# Binder edits against a TetR family transcriptional regulator from Dietzia

Target sequence: MAILGLLVDDLLSEPLTTAGRLDRLFADVAATAAAAPVYFASLTGELERELAVPAVSAARTEQLTSTLVRLLTPGVAAGEVREDLPLRFLAQMVGSTYISVIRYWRESPDYDITLNSARASHFLTGALAPGTG

Starting minibinder: MSERERRRADLARGKELIAAVVEEAKARGISAEEAKRVILAFLHPISKRMDDDPDSLAELERYAEEKLAELD

Backbone model:
């Protein structure tokens, strides 16, 4: 959680678009998985276990959602993020996708995390864009 | 924000990331070698912005070595 917050703070410090920030967020997943698979599997497995415990998961889910709301907020002002759905819902979808890519990587030796992280970023960028039905 | 302020913020954030990775590695019993690889992956965007600031890059590298030594 602390690491994700710091990464988001770094992304917000640059003049990036929403798509640029998502690309970087998901590229970090692929880079970390490639560089340190034991560390990354251990860390993310622990985080997922915490999210599965209802009493603990409410606080962790709120921390994740709030962090991703911060990530998306500049894009709303810039007209890059749709306004027909609540921002917190959009942040939850980004967070769910982030967790899912990592989980599939942990669970499947054939999962191409580089390709699927890029796909996830592209998918979310399209889903977040104004005028997306 | 001035360029000097941006460089200071980048260095400070880089140090915060290094410290967070090392603290997590301590908690999970992760080797210094693997923690170093994580640091390099997470810091790549920040360090790329420091290409024209060798003093800040050197300080970031010095700090990483110091923190990674805590895992030995």
């Amino acid at each position: 959680m602390a690491i994700l917050g710091l990464l988001v703070d770094d992304l917000l410090s640059e003049p990036l678009t929403t798509a640029g920030r998502l690309d970087r967020l998901f590229a970090d997943v692929a880079a970390t998985a490639a560089a340190a698979p034991v560390y990354f599997a251990s860390l993310t497995g622990e985080l997922e276990r915490e999210l599965a415990v209802p009493a603990v998961s409410a606080a962790r889910t709120e921390q994740l959602t709030s962090t991703l709301v911060r990530l998306l907020t500049p894009g709303v002002a810039a007209g890059e993020v749709r306004e027909d759905l609540p921002l917190r819902f959009l942040a939850q979808m980004v967070g769910s996708t982030y967790i899912s890519v990592i989980r599939y990587w942990r669970e499947s030796p054939d999962y191409d995390i580089t390709l699927n992280s890029a796909r996830a970023s592209h998918f979310l960028t399209g889903a977040l864009a104004p005028g997306t039905g | 924000m001035s360029e000097r302020e941006r460089r200071r913020a980048d260095l400070a954030r880089g140090k915060e990331l290094i410290a967070a990775v090392v603290e997590e590695a301590k908690a999970r019993g992760i080797s210094a070698e693997e923690a170093k690889r994580v640091i390099l992956a997470f810091l790549h965007p920040i360090s790329k912005r420091m290409d024209d600031d060798p003093d800040s890059l050197a300080e970031l590298e010095r700090y990483a070595e110091e923190k990674l030594a805590e895992l030995d």

Every structure and outcome here is computed, and none has been measured in an experiment.

## Polar and nonpolar contacts along the helices

The first trial gives the binder glutamine in place of Glu24, valine in place of Ala25 and tyrosine in place of Arg37. It ranks far below the starting design, which remains the current lead. Glu24 lies against the target's Tyr39 and Leu43, Ala25 grazes that tyrosine, and Arg37 hydrogen-bonds to the target backbone at Ala35. The variant cannot be placed reliably, so its contacts offer no explanation.

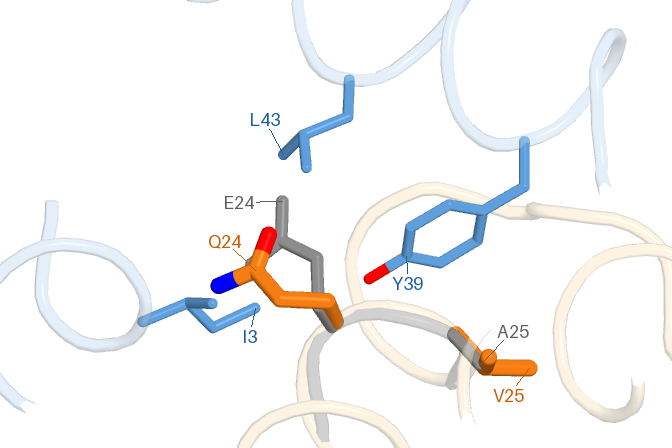
Gln24 and Val25, overlaid on the earlier pose near target Ile3, Tyr39 and Leu43, with old side chains gray, new ones orange and target residues blue. The close-ups each come from a single predicted structure, whose polar contacts are dashed; the description keeps to bonds found in a majority of the models.

With lysine in place of Arg6 and tyrosine in place of Arg13, predicted affinity falls sharply and the pose becomes uncertain. In the lead, Arg6 hydrogen-bonds to the backbone of target Ser13, while Arg13 touches target Asp9 and forms a salt bridge with target Asp10. Tyrosine lacks the charge for that bridge, which may contribute.

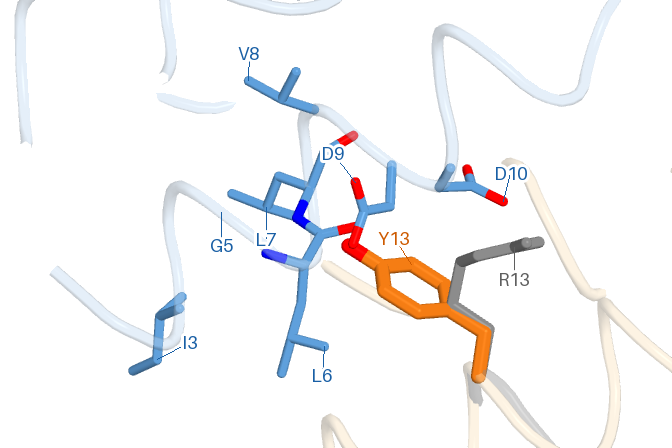
Tyr13, overlaid on the earlier pose beside target Leu6, Asp9 and Asp10.

Next come isoleucine in place of Val21, aspartate in place of Glu34 and isoleucine in place of Arg49. The design ranks much lower, without a dependable pose. In helix 2 of the lead, Glu34 hydrogen-bonds to the target backbone at Val38 and Tyr39, and Arg49 pairs with target Asp10 and Glu14. Aspartate may be too short for the first role, and isoleucine cannot fill the second.

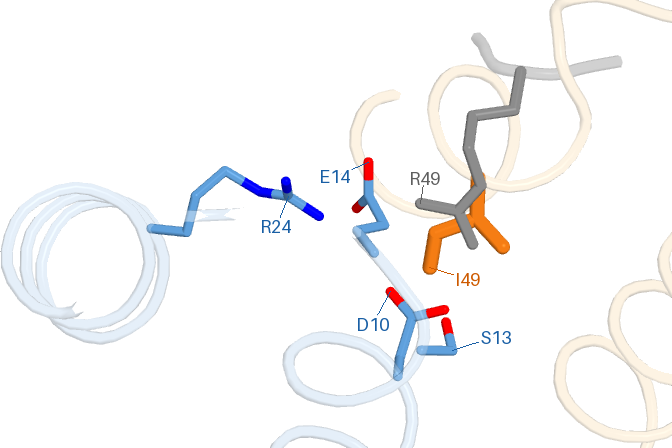
Ile49, overlaid on the earlier pose among target Asp10, Glu14 and Arg24.

Methionine in place of Glu16, with phenylalanine in place of Val21, ranks worse. Glu16 rests on target Leu6, and Val21 only brushes target Ile3 and Tyr39. Larger hydrophobic groups might seem suited to these neighbours, but the model is too uncertain to show whether they fit.

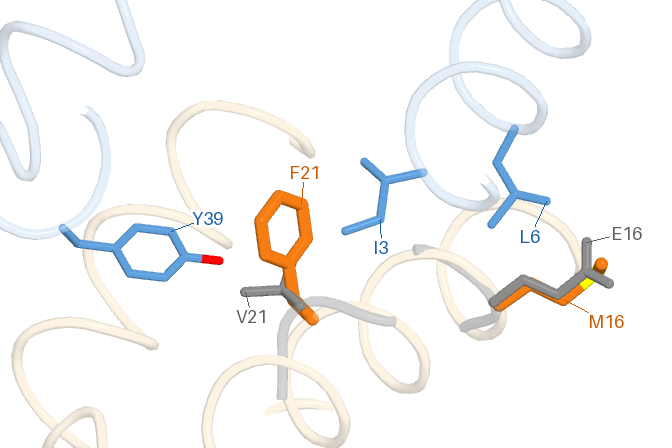
Phe21 and Met16 with target Ile3, Leu6 and Tyr39.

## The binder's loop and its flanking helices

Predicted binding is far weaker with lysine in place of Ile30, serine in place of Ala41 and histidine in place of Pro45. The original residues meet the target's Tyr39, Ala31 and Arg24, respectively. All three replacements are more polar and may suit close packing less well, though no reliable pose confirms this.

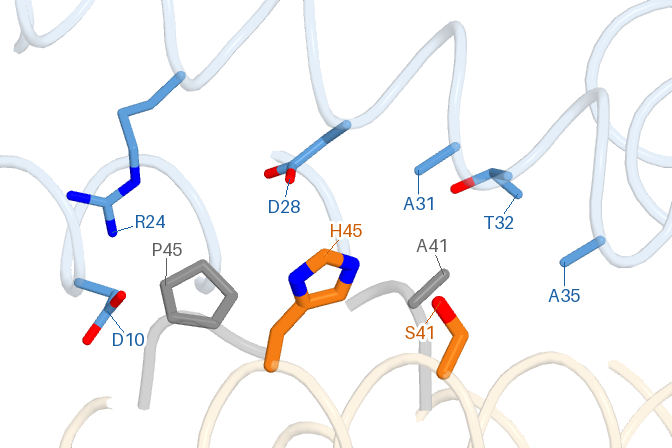
Ser41 and His45, overlaid on the earlier pose near target Arg24, Asp28 and Ala31.

A variant with proline in place of Arg13, aspartate in place of Glu24 and aspartate in place of Glu34 also ranks far lower. Its placement is unresolved. Proline removes the charge facing target Asp10 and can distort helix 1, while both aspartates have less reach than the glutamates they replace.

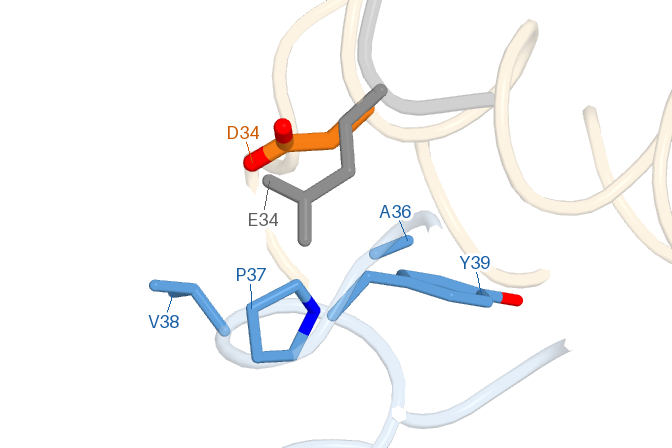
Asp34 beside target Ala36, Pro37, Val38 and Tyr39.

When the binder takes methionine in place of Ala20 and serine in place of Ile30, predicted affinity drops steeply, leaving no trustworthy pose. Ala20 lies just within reach of target Ile3 and Leu6, where methionine could be crowded. Serine, in the loop, offers target Tyr39 little of isoleucine's nonpolar surface.

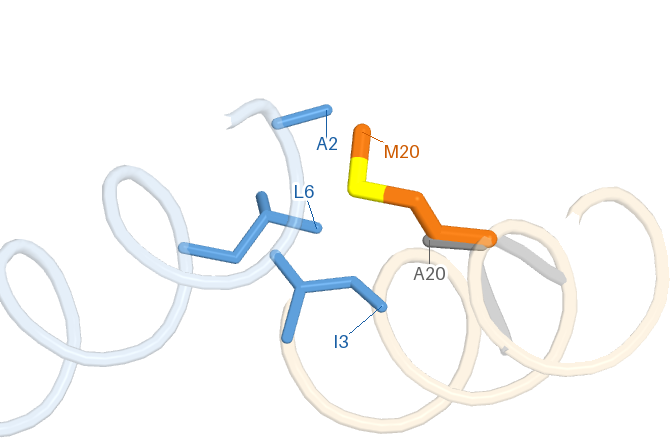
Met20, overlaid on the earlier pose near target Ile3 and Leu6.

Isoleucine in place of Glu34 and proline in place of Arg37 together rank much worse. Neither new side chain can make the hydrogen bonds that the originals direct at the target backbone around Ala35 to Tyr39. Proline may also disturb helix 2, but the uncertain pose leaves both explanations open.

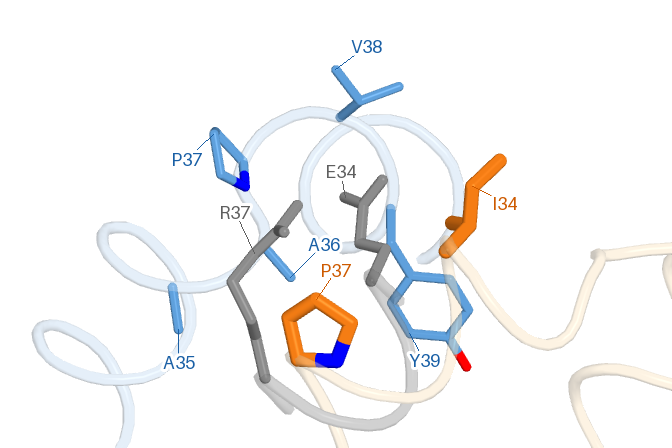
Ile34 and Pro37 beside the target stretch from Ala35 to Tyr39.

The following trial, isoleucine in place of Gly14 and serine in place of Ala20, ranks far below the lead. Gly14 has no consistent partner on the target, and Ala20 only skims target Ile3 and Leu6. With no settled pose for the variant, the contacts do not explain so large a fall.

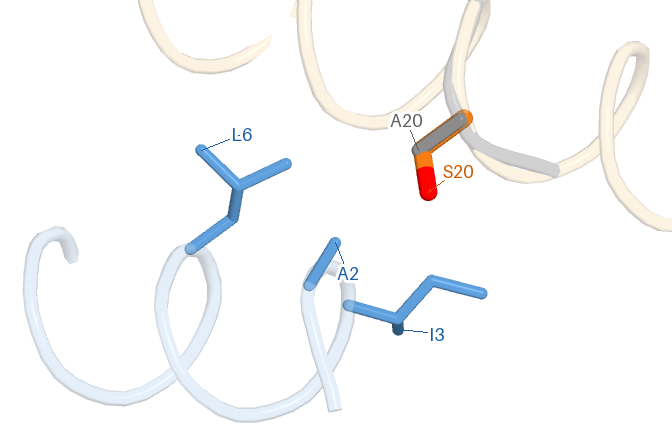
Ser20, overlaid on the earlier pose near target Ile3 and Leu6.

Tyrosine in place of Ile30, valine in place of Glu34 and histidine in place of Ala41 weaken predicted binding greatly. Valine cannot reproduce the glutamate's hydrogen bonds, and the two rings need more room than the lead uses beside target Tyr39 and Ala31. These remain possibilities, since the variant docks ambiguously.

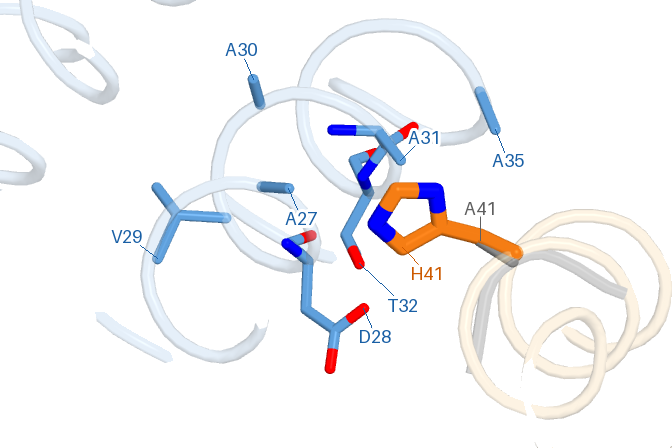
His41, overlaid on the earlier pose near target Asp28, Ala31 and Thr32.

With lysine in place of Val38 and serine in place of Pro45, the design ranks far worse and has no clear position on the target. Val38 sits against target Tyr39, where a long, charged side chain could be costly to bury. Serine may also lose the proline's contact with target Arg24.

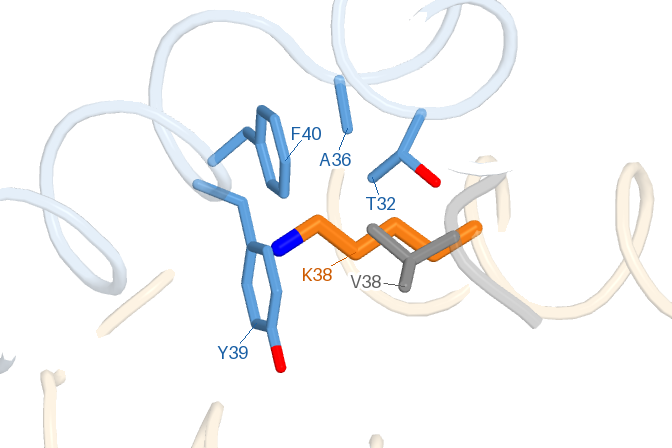
Lys38, overlaid on the earlier pose among target Thr32, Ala36, Tyr39 and Phe40.

Predicted affinity falls heavily with tryptophan in place of Glu24, lysine in place of Glu34 and serine in place of Ala41. No reliable complex emerges. Besides the added bulk near target Leu43, the variant reverses the charge at position 34, and lysine cannot accept hydrogen bonds from backbone amides as glutamate can.

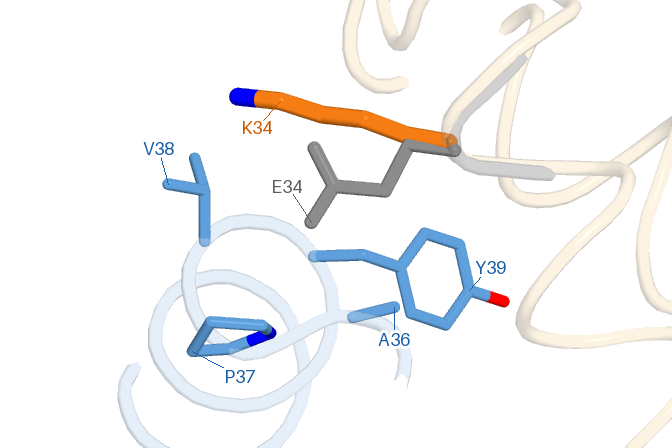
Lys34, overlaid on the earlier pose beside target Ala36, Val38 and Tyr39.

Serine in place of Ala20, paired with threonine in place of Glu34, ranks much lower, again with a doubtful pose. Threonine can hydrogen-bond but may not reach the target backbone at Val38 and Tyr39. Each replacement of Glu34 so far accompanies a large loss, suggesting that length and charge both matter, although none is tested alone.

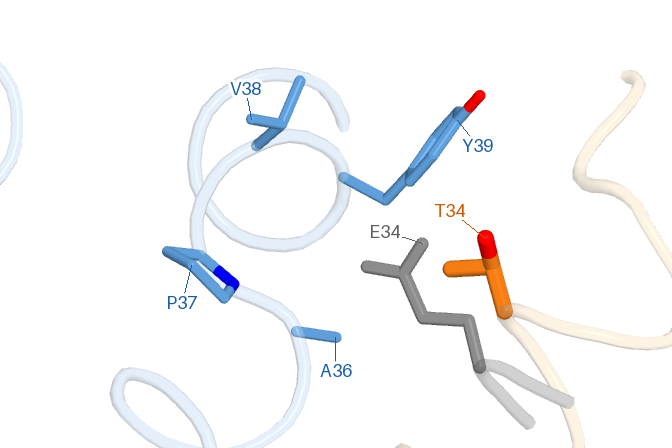
Thr34 with target Ala36, Pro37, Val38 and Tyr39.

## Around the target's Leu6, Leu7 and Tyr39

Glutamine in place of Glu16 and methionine in place of Leu17 rank far higher, and this variant becomes the current lead. Both residues still touch target Leu6, but position 17 loses target Leu7, and the binder's Phe42 loses target Thr32. These changes do not explain the gain. One possibility is that neutral glutamine sits more comfortably beside a leucine and near the target's acidic Asp9 and Asp10.

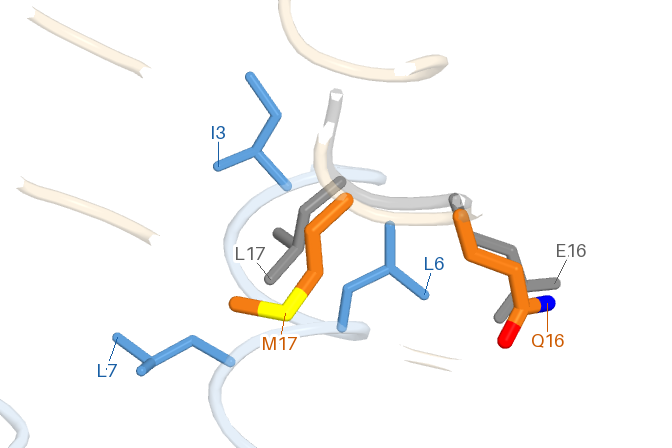
Met17 and Gln16 with target Ile3, Leu6 and Leu7.

Against this lead, lysine in place of Arg13, serine in place of Glu24 and glutamate in place of Ala41 rank far worse. Arg13 here both pairs with target Asp10 and hydrogen-bonds to target Ser13, a double role that lysine may manage less well. Serine shortens the side chain facing target Tyr39, and glutamate brings charge toward target Ala31. The pose is too uncertain to separate these effects.

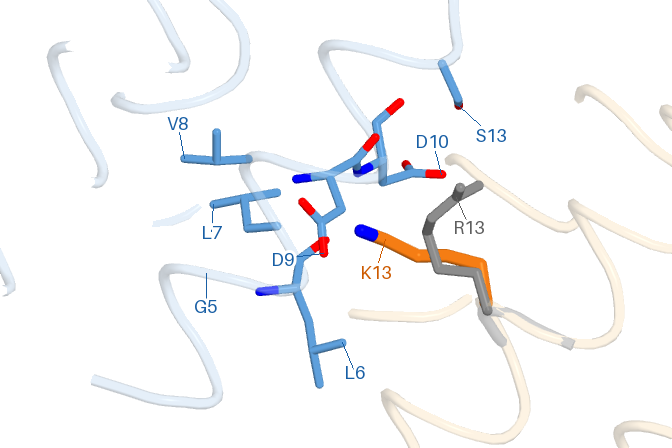
Lys13, overlaid on the earlier pose near target Asp9, Asp10 and Ser13.

Predicted binding is much weaker with phenylalanine in place of Arg28, leucine in place of Val38 and tyrosine in place of Phe42. Phe28 keeps contact with target Leu43 and adds target Tyr39, but gives up the salt bridge to target Glu46. Leu38 spreads from Tyr39 onto the target's Thr32, Ala35 and Ala36. Tyr42 hydrogen-bonds to target Thr32 while losing target Leu7. The lost bridge or crowding by leucine may outweigh the new contacts.

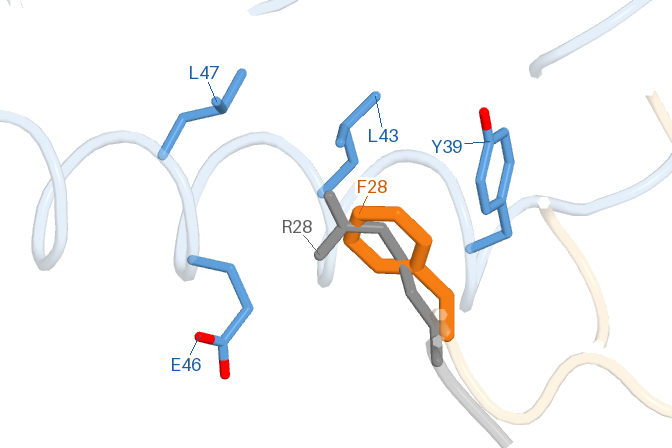
Phe28 with target Tyr39, Leu43 and Glu46.

Tyrosine in place of Phe42, now with glutamate in place of Asp55, ranks lower. Phenylalanine touches the target's Ile3, Leu7 and Asp28, whereas tyrosine retains only Ile3. Position 55, in helix 3, has no lasting target contact in either form. Poorer seating of the ring in this setting is therefore a plausible cause, though an indirect effect of Glu55 is not excluded.

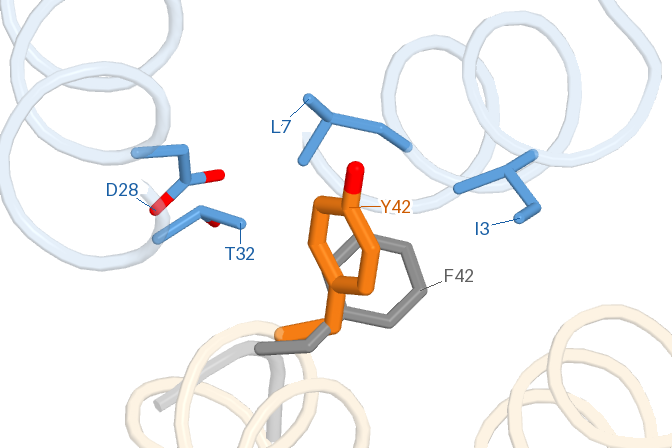
Tyr42 among target Ile3, Leu7, Asp28 and Thr32.

Valine in place of Ala41 and glycine in place of Pro45 send predicted affinity far down, and the pose becomes unreliable. Branched valine may crowd target Ala31, while glycine removes the ring that meets target Arg24 and makes the backbone more flexible.

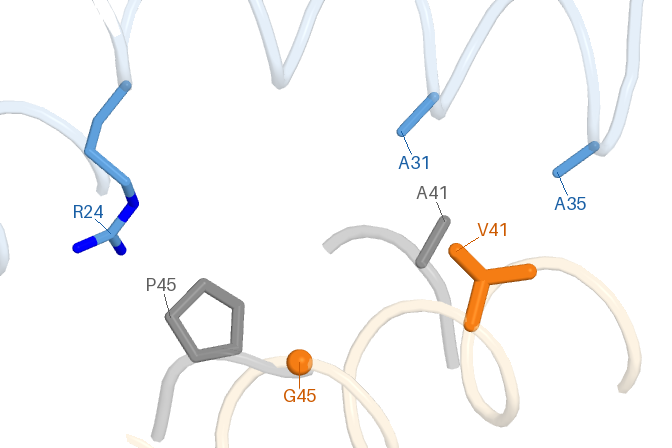
Val41 and Gly45, overlaid on the earlier pose near target Arg24, Ala31 and Ala35.

Leucine in place of Met17, alanine in place of Val38 and tyrosine in place of Phe42 rank better and are carried forward. Leu17 regains target Leu7, and Ala38 still touches target Tyr39. Tyr42 no longer meets target Asp28 but lies against the target's Ile3, Leu7, Thr32 and Tyr39. The binder's Ala20, Val21 and Glu34 also gain contact with target Ile3, Tyr39 and Val38, respectively. Since tyrosine accompanies losses when position 38 is valine or leucine, alanine may make room for it, although the restored Leu17 could matter too.

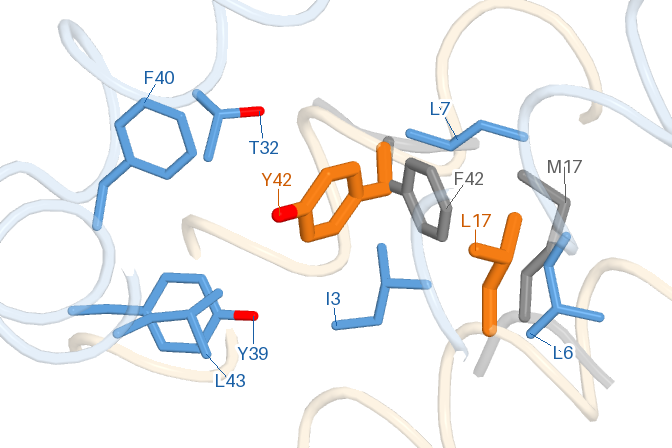
Tyr42 and Leu17 with target Ile3, Leu6, Leu7, Thr32 and Tyr39.

## The complex as a whole

This last lead is the best design overall. It ranks far above the start, has a confidently predicted interface, and differs from the start only by Gln16, Ala38 and Tyr42.

Final sequence: MSERERRRADLARGKQLIAAVVEEAKARGISAEEAKRAILAYLHPISKRMDDDPDSLAELERYAEEKLAELD

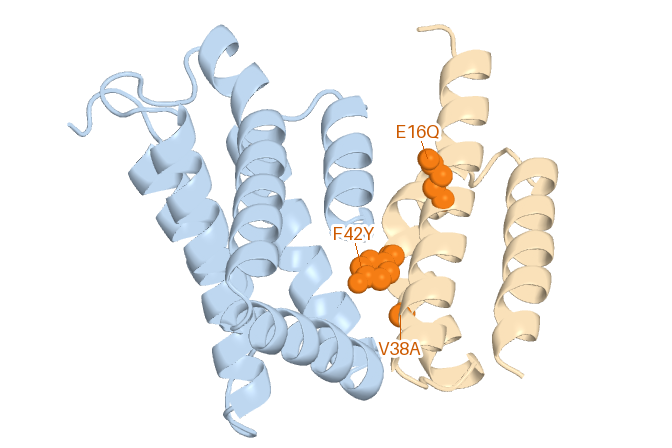
The final complex, with the target pale blue, the binder pale orange and the side chains that differ from the start as orange spheres.

The predictions favor a snug, largely nonpolar centre over the target's Ile3, Leu6, Leu7 and Tyr39. On the binder, this means leucine at 17, neutral glutamine at 16, compact Ala20 and Val21, isoleucine at 30, and tyrosine at 42 together with alanine at 38. Ala41 and Pro45 are retained in every lead.

Around that centre, they favor long polar side chains. Arg13 and Arg49 pair with the target's Asp10, and Arg49 also with its Glu14. Glu24 and Arg28 cover target Leu43, with the arginine reaching target Glu46, while Glu34 and Arg37 hydrogen-bond to the target backbone between Ala35 and Tyr39.

The changes to avoid appear to be shortening Glu34 or removing its negative charge, replacing the interface arginines, adding bulk or polarity at 20, 38 or 41, and introducing proline at 13 or 37. Because every trial combines edits, these preferences are inferences from combinations rather than established effects of single residues.